Researcher: What surface does this nanobody cover? Its target is a BLUF domain-containing protein from an unclassified Polynucleobacter, possibly just one domain of it.

The target sequence: MALQTTHPSSGPVGDTELVSLSYVSELKQPLETLELMQLVDLAIARNISLNITGVLSCEGNRFCQIIEGPAAAIETLWSSIKNDQRHYNIFTLGTKKIKQRAFANWSMRLIDSKKMATFNPKLKNGD

The starting nanobody: QVQLQESGGGLVQPGGSLRLSCAASGTTVSAKYMGWYRQAPGKERELVASISSRGHTMYAESVEGRFTISRDNVKNTLYLQMNSLKPEDTAMYYCRDFTTKSWGQGTQVTVSS

Structure prediction before any mutation:
């Protein structure tokens, strides 16, 4: 058994570096209210365990998130997001180093798209 | 057969408090996605608060910090504690079980000076 649980290329400094990642995508199917609640509920639980905070918006088929956290955790979560079959046409602004969180009180919070644009105007490009 | 019965509405002055109850039968409130909606005259029904199967809560921005959703599994009842009520909170309030897509009949909340 090759149980390799360490990530040798991501020393403690890299793992604790605070980053932010933003993306927009298109859902293959509109989410019903229950599906959106389930998505947010799972995101809250995952983000608590990963020390990730953020916001999301979902209006019509347009889906958008801003997530913040340790660089290693954000990279792992982003890989999962890219492979999620519920959406496509994923556009990211990439990962940016940050000095402090914008959403420190929210493991994940659903907001409308107007409020999302106040945090990052470039996310309107998904219109 | 699933039935949801709301109660606890009434007339209250601005700044006052009410606790709404939703008694469930034919289903349980535990470990389910449940919520409270409201509908003001001439407006569409809007989600006010929800509680997930894991107990995570969400609130509309207009009520966050003032309203609290909870449930009592022994009494099989969903609650909405409403504090610091404002005239714009005036509406018919409905309980919803998202799994069965069931609605209650509603309870009126009126906040007037």
């Amino acid at each position: 058994m090759a149980l390799q649980t360490t990530h040798p290329s991501s020393g403690p400094v890299g793992d604790t570096e605070l980053v932010s990642l933003s993306y927009v995508s298109e859902l293959k199917q509109p989410l019903e209210t229950l599906e959106l609640m389930q998505l947010v509920d799972l995101a809250i639980a995952r983000n608590i365990s990963l020390n990730i905070t953020g916001v999301l918006s979902c209006e019509g088929n347009r889906f958008c998130q801003i997530i913040e956290g340790p660089a290693a955790a954000i990279e792992t979560l982003w890989s999962s997001i890219k492979n999620d079959q519920r959406h496509y046409n994923i556009f990211t602004l990439g990962t940016k180093k940050i000095k402090q969180r914008a959403f420190a009180n929210w493991s994940m919070r659903l907001i409308d798209s107007k409020k999302m644009a106040t945090f990052n105007p470039k996310l309107k490009n998904g219109d | 057969q699933v039935q949801l019965q709301e109660s606890g509405g009434g007339l209250v002055q601005p700044g006052g408090s009410l606790r709404l109850s939703c008694a469930a039968s034919g289903t349980t409130v535990s470990a389910k996605y449940m919520g409270w909606y409201r509908q003001a005259p001439g407006k569409e029904r809007e989600l006010v608060a929800s509680i997930s199967s894991r107990g995570h809560t969400m609130y509309a921005e207009s009520v966050e910090g003032r309203f609290t959703i909870s449930r009592d599994n022994v009494k099989n009842t969903l609650y909405l504690q409403m504090n610091s009520l404002k005239p714009e909170d005036t509406a018919m309030y409905y309980c919803r079980d998202f799994t069965t897509k069931s609605w209650g009949q509603g309870t009126q909340v009126t906040v007037s000076s």

Modeller: It covers one face of a target helix, from Thr33 to Ala45, and a neighbouring stretch from Arg109 to Lys115. All structures and outcomes here come from computation, with none measured by experiment. Numbering runs sequentially along each chain and follows no antibody scheme.

The nanobody's Tyr33 in CDR1 and Phe98 in CDR3 lie against the target's Leu34 and Met37. Ser50 and Met58 of CDR2 also meet Met37, while Tyr33, Ser52, Arg54 and His56 make polar contacts with the target's Asp41. The framework residues Glu61 and Glu64 form salt bridges with the target's Lys115 and Arg109, respectively. This design is our initial template, meaning the best so far, which each new design is built on and compared with.

Researcher: What happens on mutating the nanobody's arginine 54 to tryptophan?

Modeller: The mutation is predicted to destabilize the complex. Arg54, in CDR2, pairs its positive charge with the target's Asp41, whereas the tryptophan design has no reliable placement on the target. The lost charge or the bulky ring could be responsible, and this design cannot separate them. The template keeps arginine.

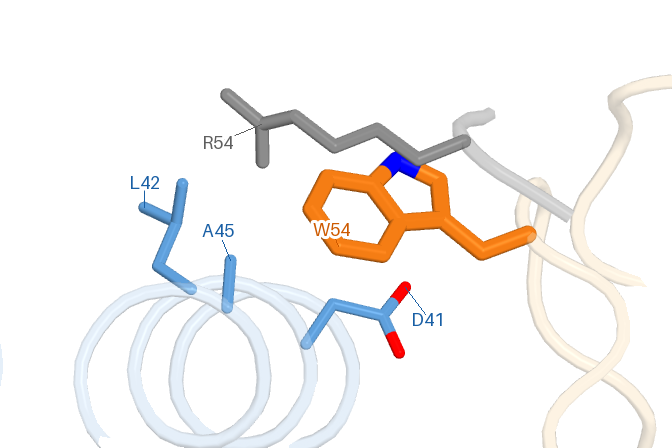
Arginine 54 to tryptophan near the target's Asp41, Leu42 and Ala45, with the old side chain gray, the new one orange and target residues blue. Throughout, dashed lines are the polar contacts of just the one model drawn; the discussion ignores those that don't recur across predictions.

Researcher: And serine 52 to glycine, together with arginine 54 to serine?

Modeller: Predicted affinity is essentially unchanged. Ser52 hydrogen bonds to the target's Asp41 and rests against it, while glycine only grazes Asp41 and Met37. His56 loses its hydrogen bond too. However, Ser54 offers Asp41 a hydrogen bond in place of the salt bridge, and the backbone of Ser53 adds another. The loop seems to compensate by rearranging its donors. The template stays as it is.

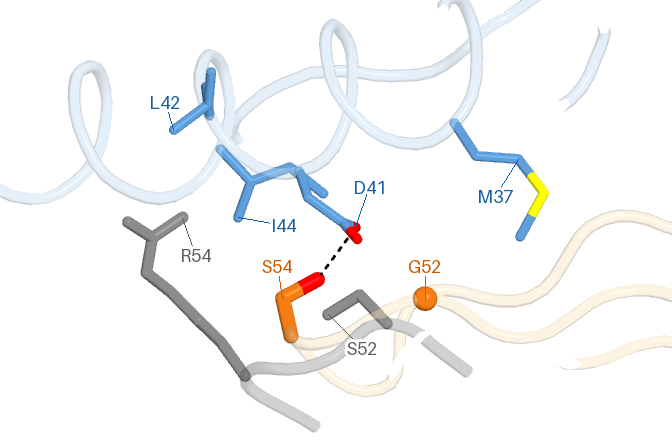
Serine 52 to glycine and arginine 54 to serine, with the target's Met37, Asp41, Leu42 and Ile44.

Researcher: What about serine 52 to asparagine alone?

Modeller: That design is predicted to bind worse. Serine's small hydroxyl sits directly against the target's Asp41. Asparagine can also donate hydrogen bonds, but the resulting binding mode is uncertain, perhaps because the amide needs more room. Serine remains.

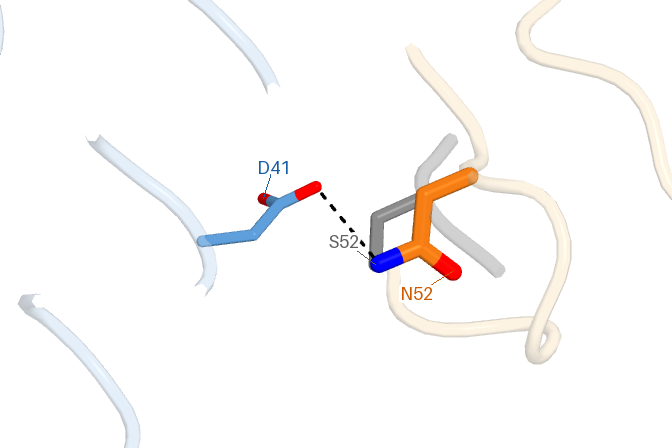
Serine 52 to asparagine beside the target's Asp41.

Researcher: How does tyrosine 59 to tryptophan fare?

Modeller: The modelled interface improves. Tyr59, in CDR2, has no consistent contact with the target, but tryptophan lies against the target's Arg109. Broad aromatic rings suit arginine's flat, charged head and its hydrocarbon stem, so the larger ring plausibly reaches a surface that tyrosine misses. Trp59 joins the template.

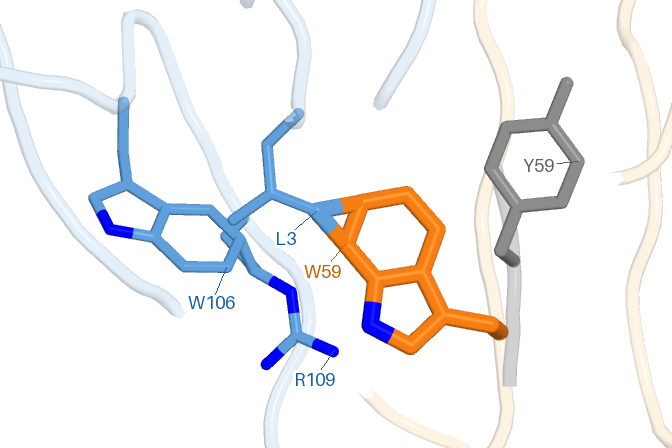
Tyrosine 59 to tryptophan, with the target's Leu3, Trp106 and Arg109.

Researcher: Suppose we combine serine 50 to leucine with histidine 56 to leucine?

Modeller: Predicted affinity falls sharply. In the template, Ser50 sits against the target's Met37, and His56 hydrogen bonds to Asp41 while leaning on Ile44. The double mutant has no dependable position. Leucine cannot replace that hydrogen bond and may be too large at position 50, but this pair does not show which matters more. Neither is kept.

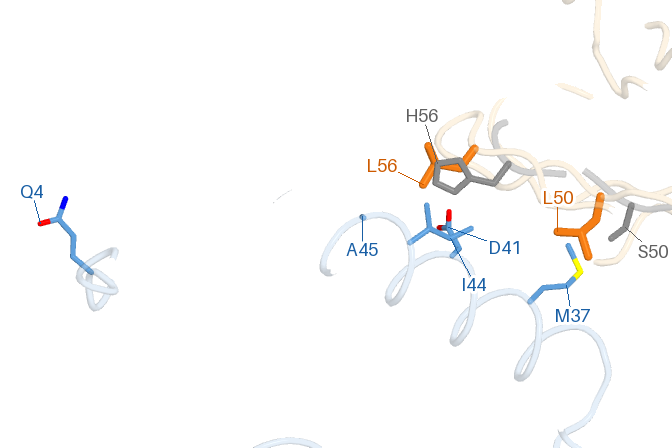
Serine 50 to leucine and histidine 56 to leucine, near the target's Met37, Asp41 and Ile44.

Researcher: What comes of tyrosine 33 to isoleucine with arginine 54 to asparagine?

Modeller: This design is far inferior by the score. The nanobody's Tyr33 does two jobs: its ring covers the target's Leu34, Met37 and Gln38, and its hydroxyl bonds to Asp41. Isoleucine lacks both ring and hydroxyl, while asparagine removes the charge that Arg54 presents to Asp41. No trustworthy arrangement emerges, and either mutation could contribute. The template is unaltered.

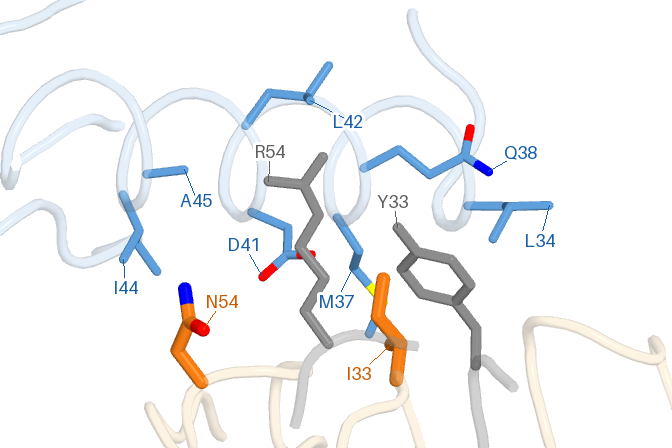
Tyrosine 33 to isoleucine and arginine 54 to asparagine, with target residues including Leu34, Met37, Gln38 and Asp41.

Researcher: And arginine 54 to isoleucine by itself?

Modeller: The design is predicted to bind about as well as the template. Isoleucine still rests on the target's Asp41 but cannot form the salt bridge, and Ser50 and Ser52 lose their packing against Met37 and Asp41, respectively. The charge therefore looks dispensable, which suggests that the trouble with tryptophan has more to do with bulk or shape. With no gain, Arg54 stays.

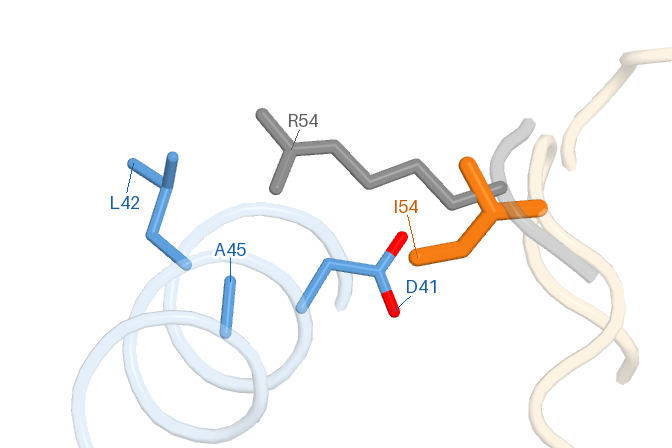
Arginine 54 to isoleucine, with the target's Asp41, Leu42 and Ala45.

Researcher: What does serine 52 to glutamine do?

Modeller: It is predicted to destabilize the complex severely. Serine's close hydrogen bond to the target's Asp41 gives way to a model with no settled binding mode. Glutamine is longer than asparagine, and both results suggest that polarity is not enough where space is tight. The template retains serine.

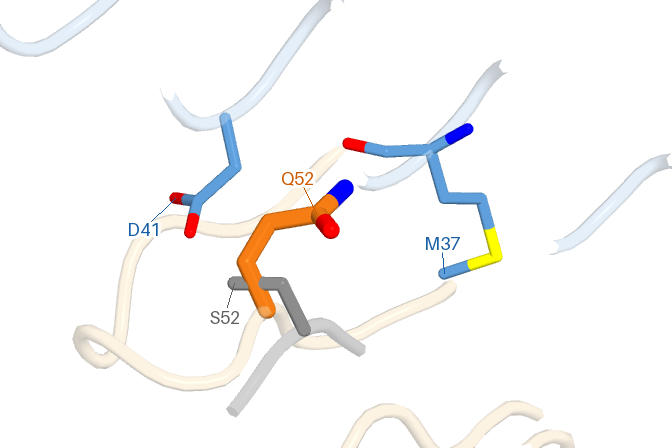
Serine 52 to glutamine near the target's Met37 and Asp41.

Researcher: How about histidine 56 to asparagine?

Modeller: Predicted affinity rises. Like histidine, asparagine hydrogen bonds to the target's Asp41 and lies against Ile44. The partners are the same, so the contacts alone don't explain the gain, though the smaller amide may meet the carboxylate at a better angle. Asn56 is carried forward.

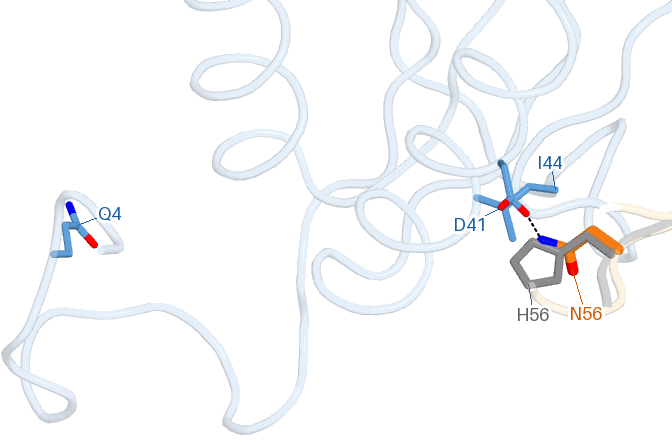
Histidine 56 to asparagine, with the target's Gln4, Asp41 and Ile44.

Researcher: What is the effect of serine 52 to isoleucine?

Modeller: The modelled interface deteriorates badly. Isoleucine presses on the target's Met37 and Asp41 but cannot make serine's hydrogen bond. Asn56 also loses its hydrogen bond to Asp41, and Arg54 no longer packs there. A branched, nonpolar group apparently disrupts the neighbouring polar contacts, so it is not adopted.

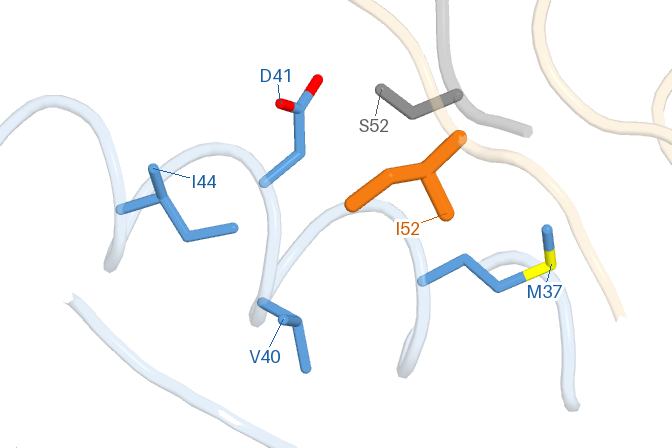
Serine 52 to isoleucine among the target's Met37, Val40, Asp41 and Ile44.

Researcher: And methionine 58 to phenylalanine?

Modeller: This mutation is predicted to stabilize the complex. In the current template, Met58 lies on a hydrophobic patch formed by the target's Met37, Val40 and Leu110, and phenylalanine meets the same residues. A flat, rigid ring may cover that patch more fully than a flexible chain, although the contacts don't establish this. Phe58 enters the template.

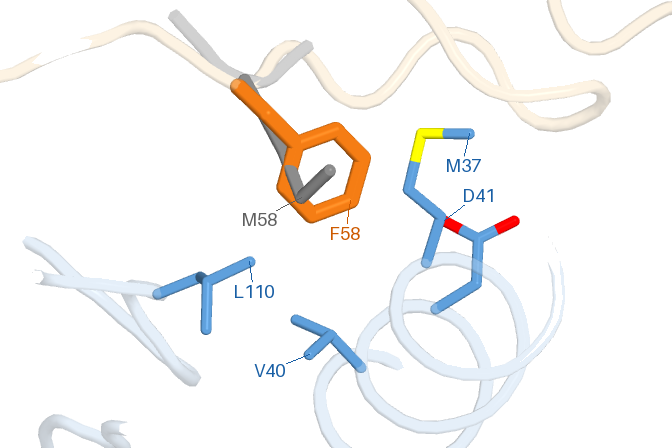
Methionine 58 to phenylalanine, with the target's Met37, Val40, Asp41 and Leu110.

Researcher: What follows from tyrosine 33 to aspartate plus phenylalanine 58 to leucine?

Modeller: The pair is predicted to bind much worse, and its placement is unreliable. Aspartate removes the ring that covers the target's Leu34, Met37 and Gln38, and would put a negative charge near Asp41, where tyrosine donates a hydrogen bond. Leucine offers less surface to Met37, Val40 and Leu110. Both are plausible costs, but their shares are unknown. The template keeps both aromatic residues.

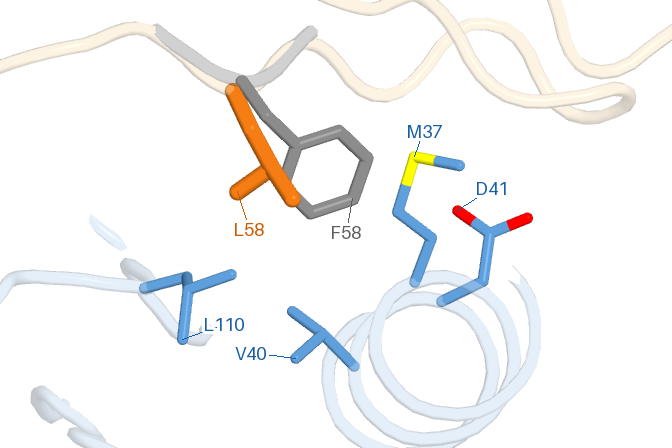
Phenylalanine 58 to leucine, with the variant laid onto the earlier design's pose beside the target's Met37, Val40, Asp41 and Leu110.

Researcher: What does serine 50 to leucine do on its own?

Modeller: Predicted affinity falls steeply. Ser50 now only brushes the target's Met37. Leucine makes no lasting target contact, and the nanobody's Phe98 loses its contact with Met37, so the extra bulk may disturb the surrounding side chains. This mutation could thus account for the earlier result with two leucines, though the template has since changed. Ser50 stays.

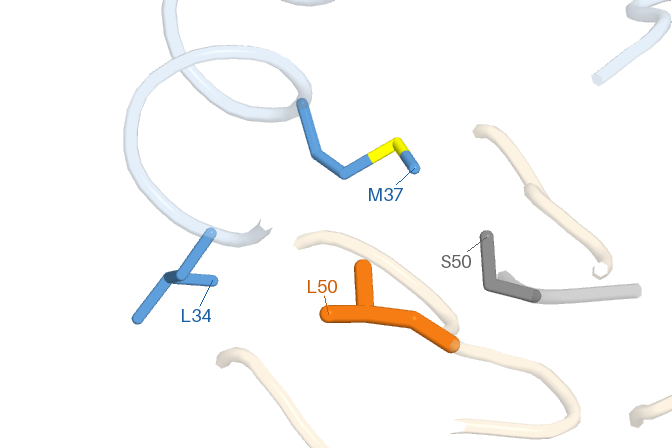
Serine 50 to leucine near the target's Leu34 and Met37.

Researcher: How do tyrosine 33 to methionine and arginine 54 to tyrosine fare together?

Modeller: By the score, the design is greatly inferior, and it has no convincing binding mode. Methionine is hydrophobic but lacks the ring and hydroxyl with which Tyr33 engages the target helix. Arg54, which in this template simply packs against the target's Asp41, becomes a bulky aromatic, recalling the tryptophan design. Neither mutation can be singled out, and neither is kept.

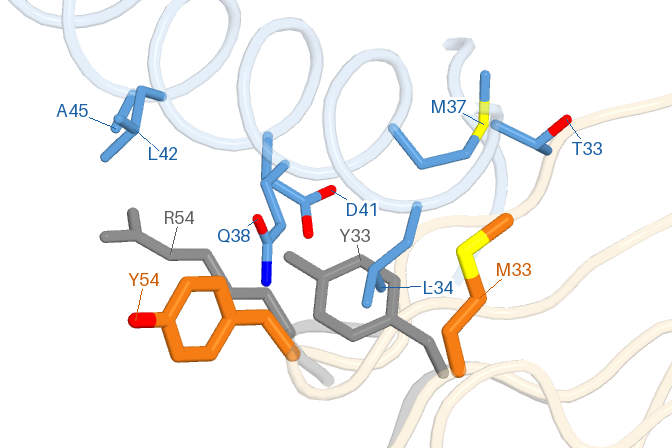
Tyrosine 33 to methionine and arginine 54 to tyrosine, with target residues including Leu34, Met37, Gln38 and Asp41.

Researcher: What about serine 53 to threonine with threonine 99 to asparagine?

Modeller: This combination is predicted to bind better. Ser53 in CDR2 skims the target's Asp41, whereas threonine has no persistent target contact. In CDR3, Thr99 has none either, while asparagine lightly touches the target's Leu34. Such marginal contacts don't explain the gain. An effect on loop shape is possible, but neither mutation can take the credit alone. Both enter the template.

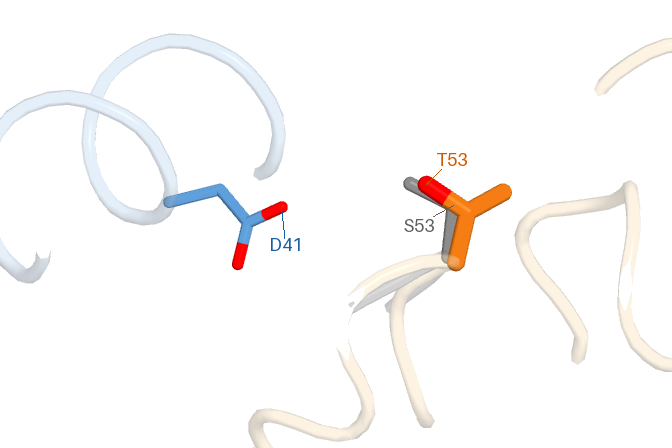
Serine 53 to threonine near the target's Asp41.

Researcher: And arginine 54 to leucine with tryptophan 59 to tyrosine?

Modeller: The modelled interface deteriorates greatly. Leucine rests on the target's Asp41 as arginine does, but tyrosine gives up the contact with Arg109. The nanobody shifts, and its Phe58 comes away from Met37 and Val40. The earlier gain from Trp59 and the tolerance of isoleucine at 54 make the reversion a likely contributor, although leucine may also play a part. The template stands.

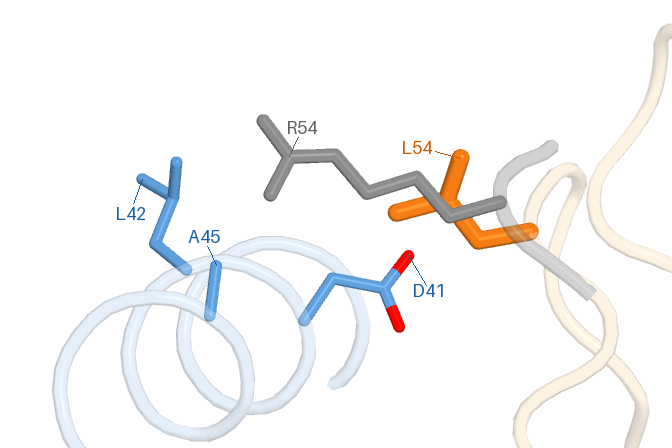
Arginine 54 to leucine, with the target's Asp41, Leu42 and Ala45.

Researcher: What happens with phenylalanine 98 to tryptophan?

Modeller: It is predicted to destabilize the complex strongly. Phe98 in CDR3 spans the target's Thr33, Leu34 and Met37. Tryptophan keeps Thr33 and Leu34 but misses Met37, and the nanobody's Phe58 loses Leu110. The larger ring probably fits poorly and unsettles packing further along the interface. Phenylalanine is retained.

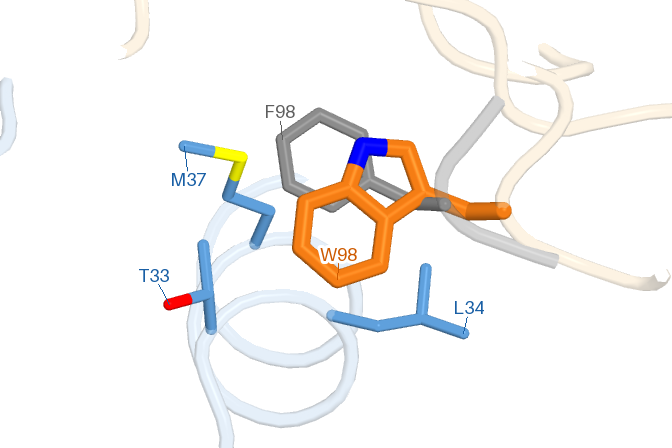
Phenylalanine 98 to tryptophan against the target's Thr33, Leu34 and Met37.

Researcher: And serine 52 to histidine?

Modeller: Predicted affinity falls a long way. Histidine preserves the hydrogen bond to the target's Asp41 and packs on both Asp41 and Met37, while Ser50 also gains packing on Met37. But Arg54 loses its packing on Asp41, and Phe58 loses Met37. As with the other enlargements at 52, crowding is the likely cause, and keeping the hydrogen bond does not offset it. Serine stays.

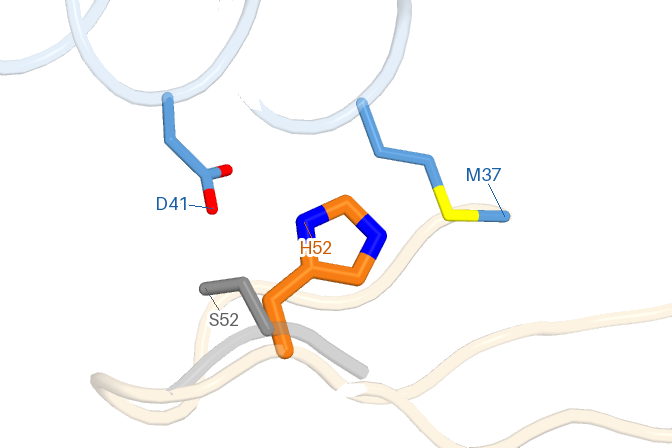
Serine 52 to histidine beside the target's Met37 and Asp41.

Researcher: Which design is best overall?

Modeller: It is the template carrying serine 53 to threonine, histidine 56 to asparagine, methionine 58 to phenylalanine, tyrosine 59 to tryptophan and threonine 99 to asparagine. It is predicted to bind far better than the starting nanobody, and its interface is modelled with confidence.

Its sequence: QVQLQESGGGLVQPGGSLRLSCAASGTTVSAKYMGWYRQAPGKERELVASISTRGNTFWAESVEGRFTISRDNVKNTLYLQMNSLKPEDTAMYYCRDFNTKSWGQGTQVTVSS

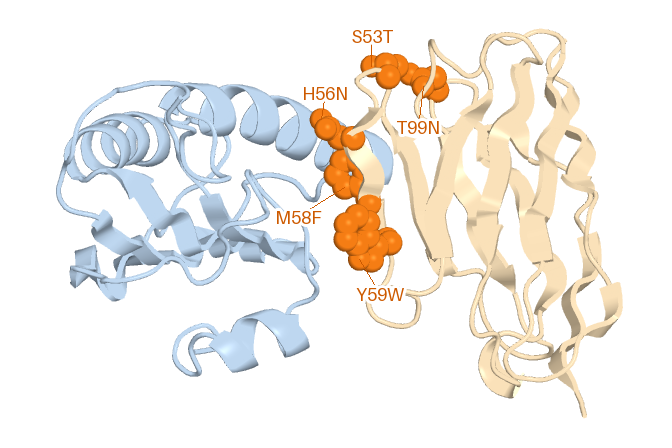
The whole final complex, with the target pale blue, the nanobody pale orange and the side chains that differ from the start as orange spheres.

Researcher: So what does this target want from a binder?

Modeller: The predictions favor aromatic cover for its hydrophobic surface and well-fitted hydrogen bond donors around its Asp41. The nanobody's Phe98 covers Thr33, Leu34 and Met37, and its Phe58 covers Met37, Val40 and Leu110. Tyr33 packs on the helix and joins Ser52 and Asn56 in bonding to Asp41, though it is never mutated alone. At the target's basic edge, the favored design lays Trp59 on Arg109, with Glu61 forming salt bridges to Arg109 and Lys115, and Glu64 to Arg109. Those glutamates go untested, and Thr53 and Asn99 are supported only as a pair.

Position 54 appears not to need a charge, since isoleucine is tolerated. The predictions argue against tryptophan at 54 or 98, leucine at 50, and side chains larger than serine at 52, even those able to hydrogen bond. Added bulk is favored where it finds open surface, as at 59, and disfavored where it displaces neighbours from Met37 and Asp41.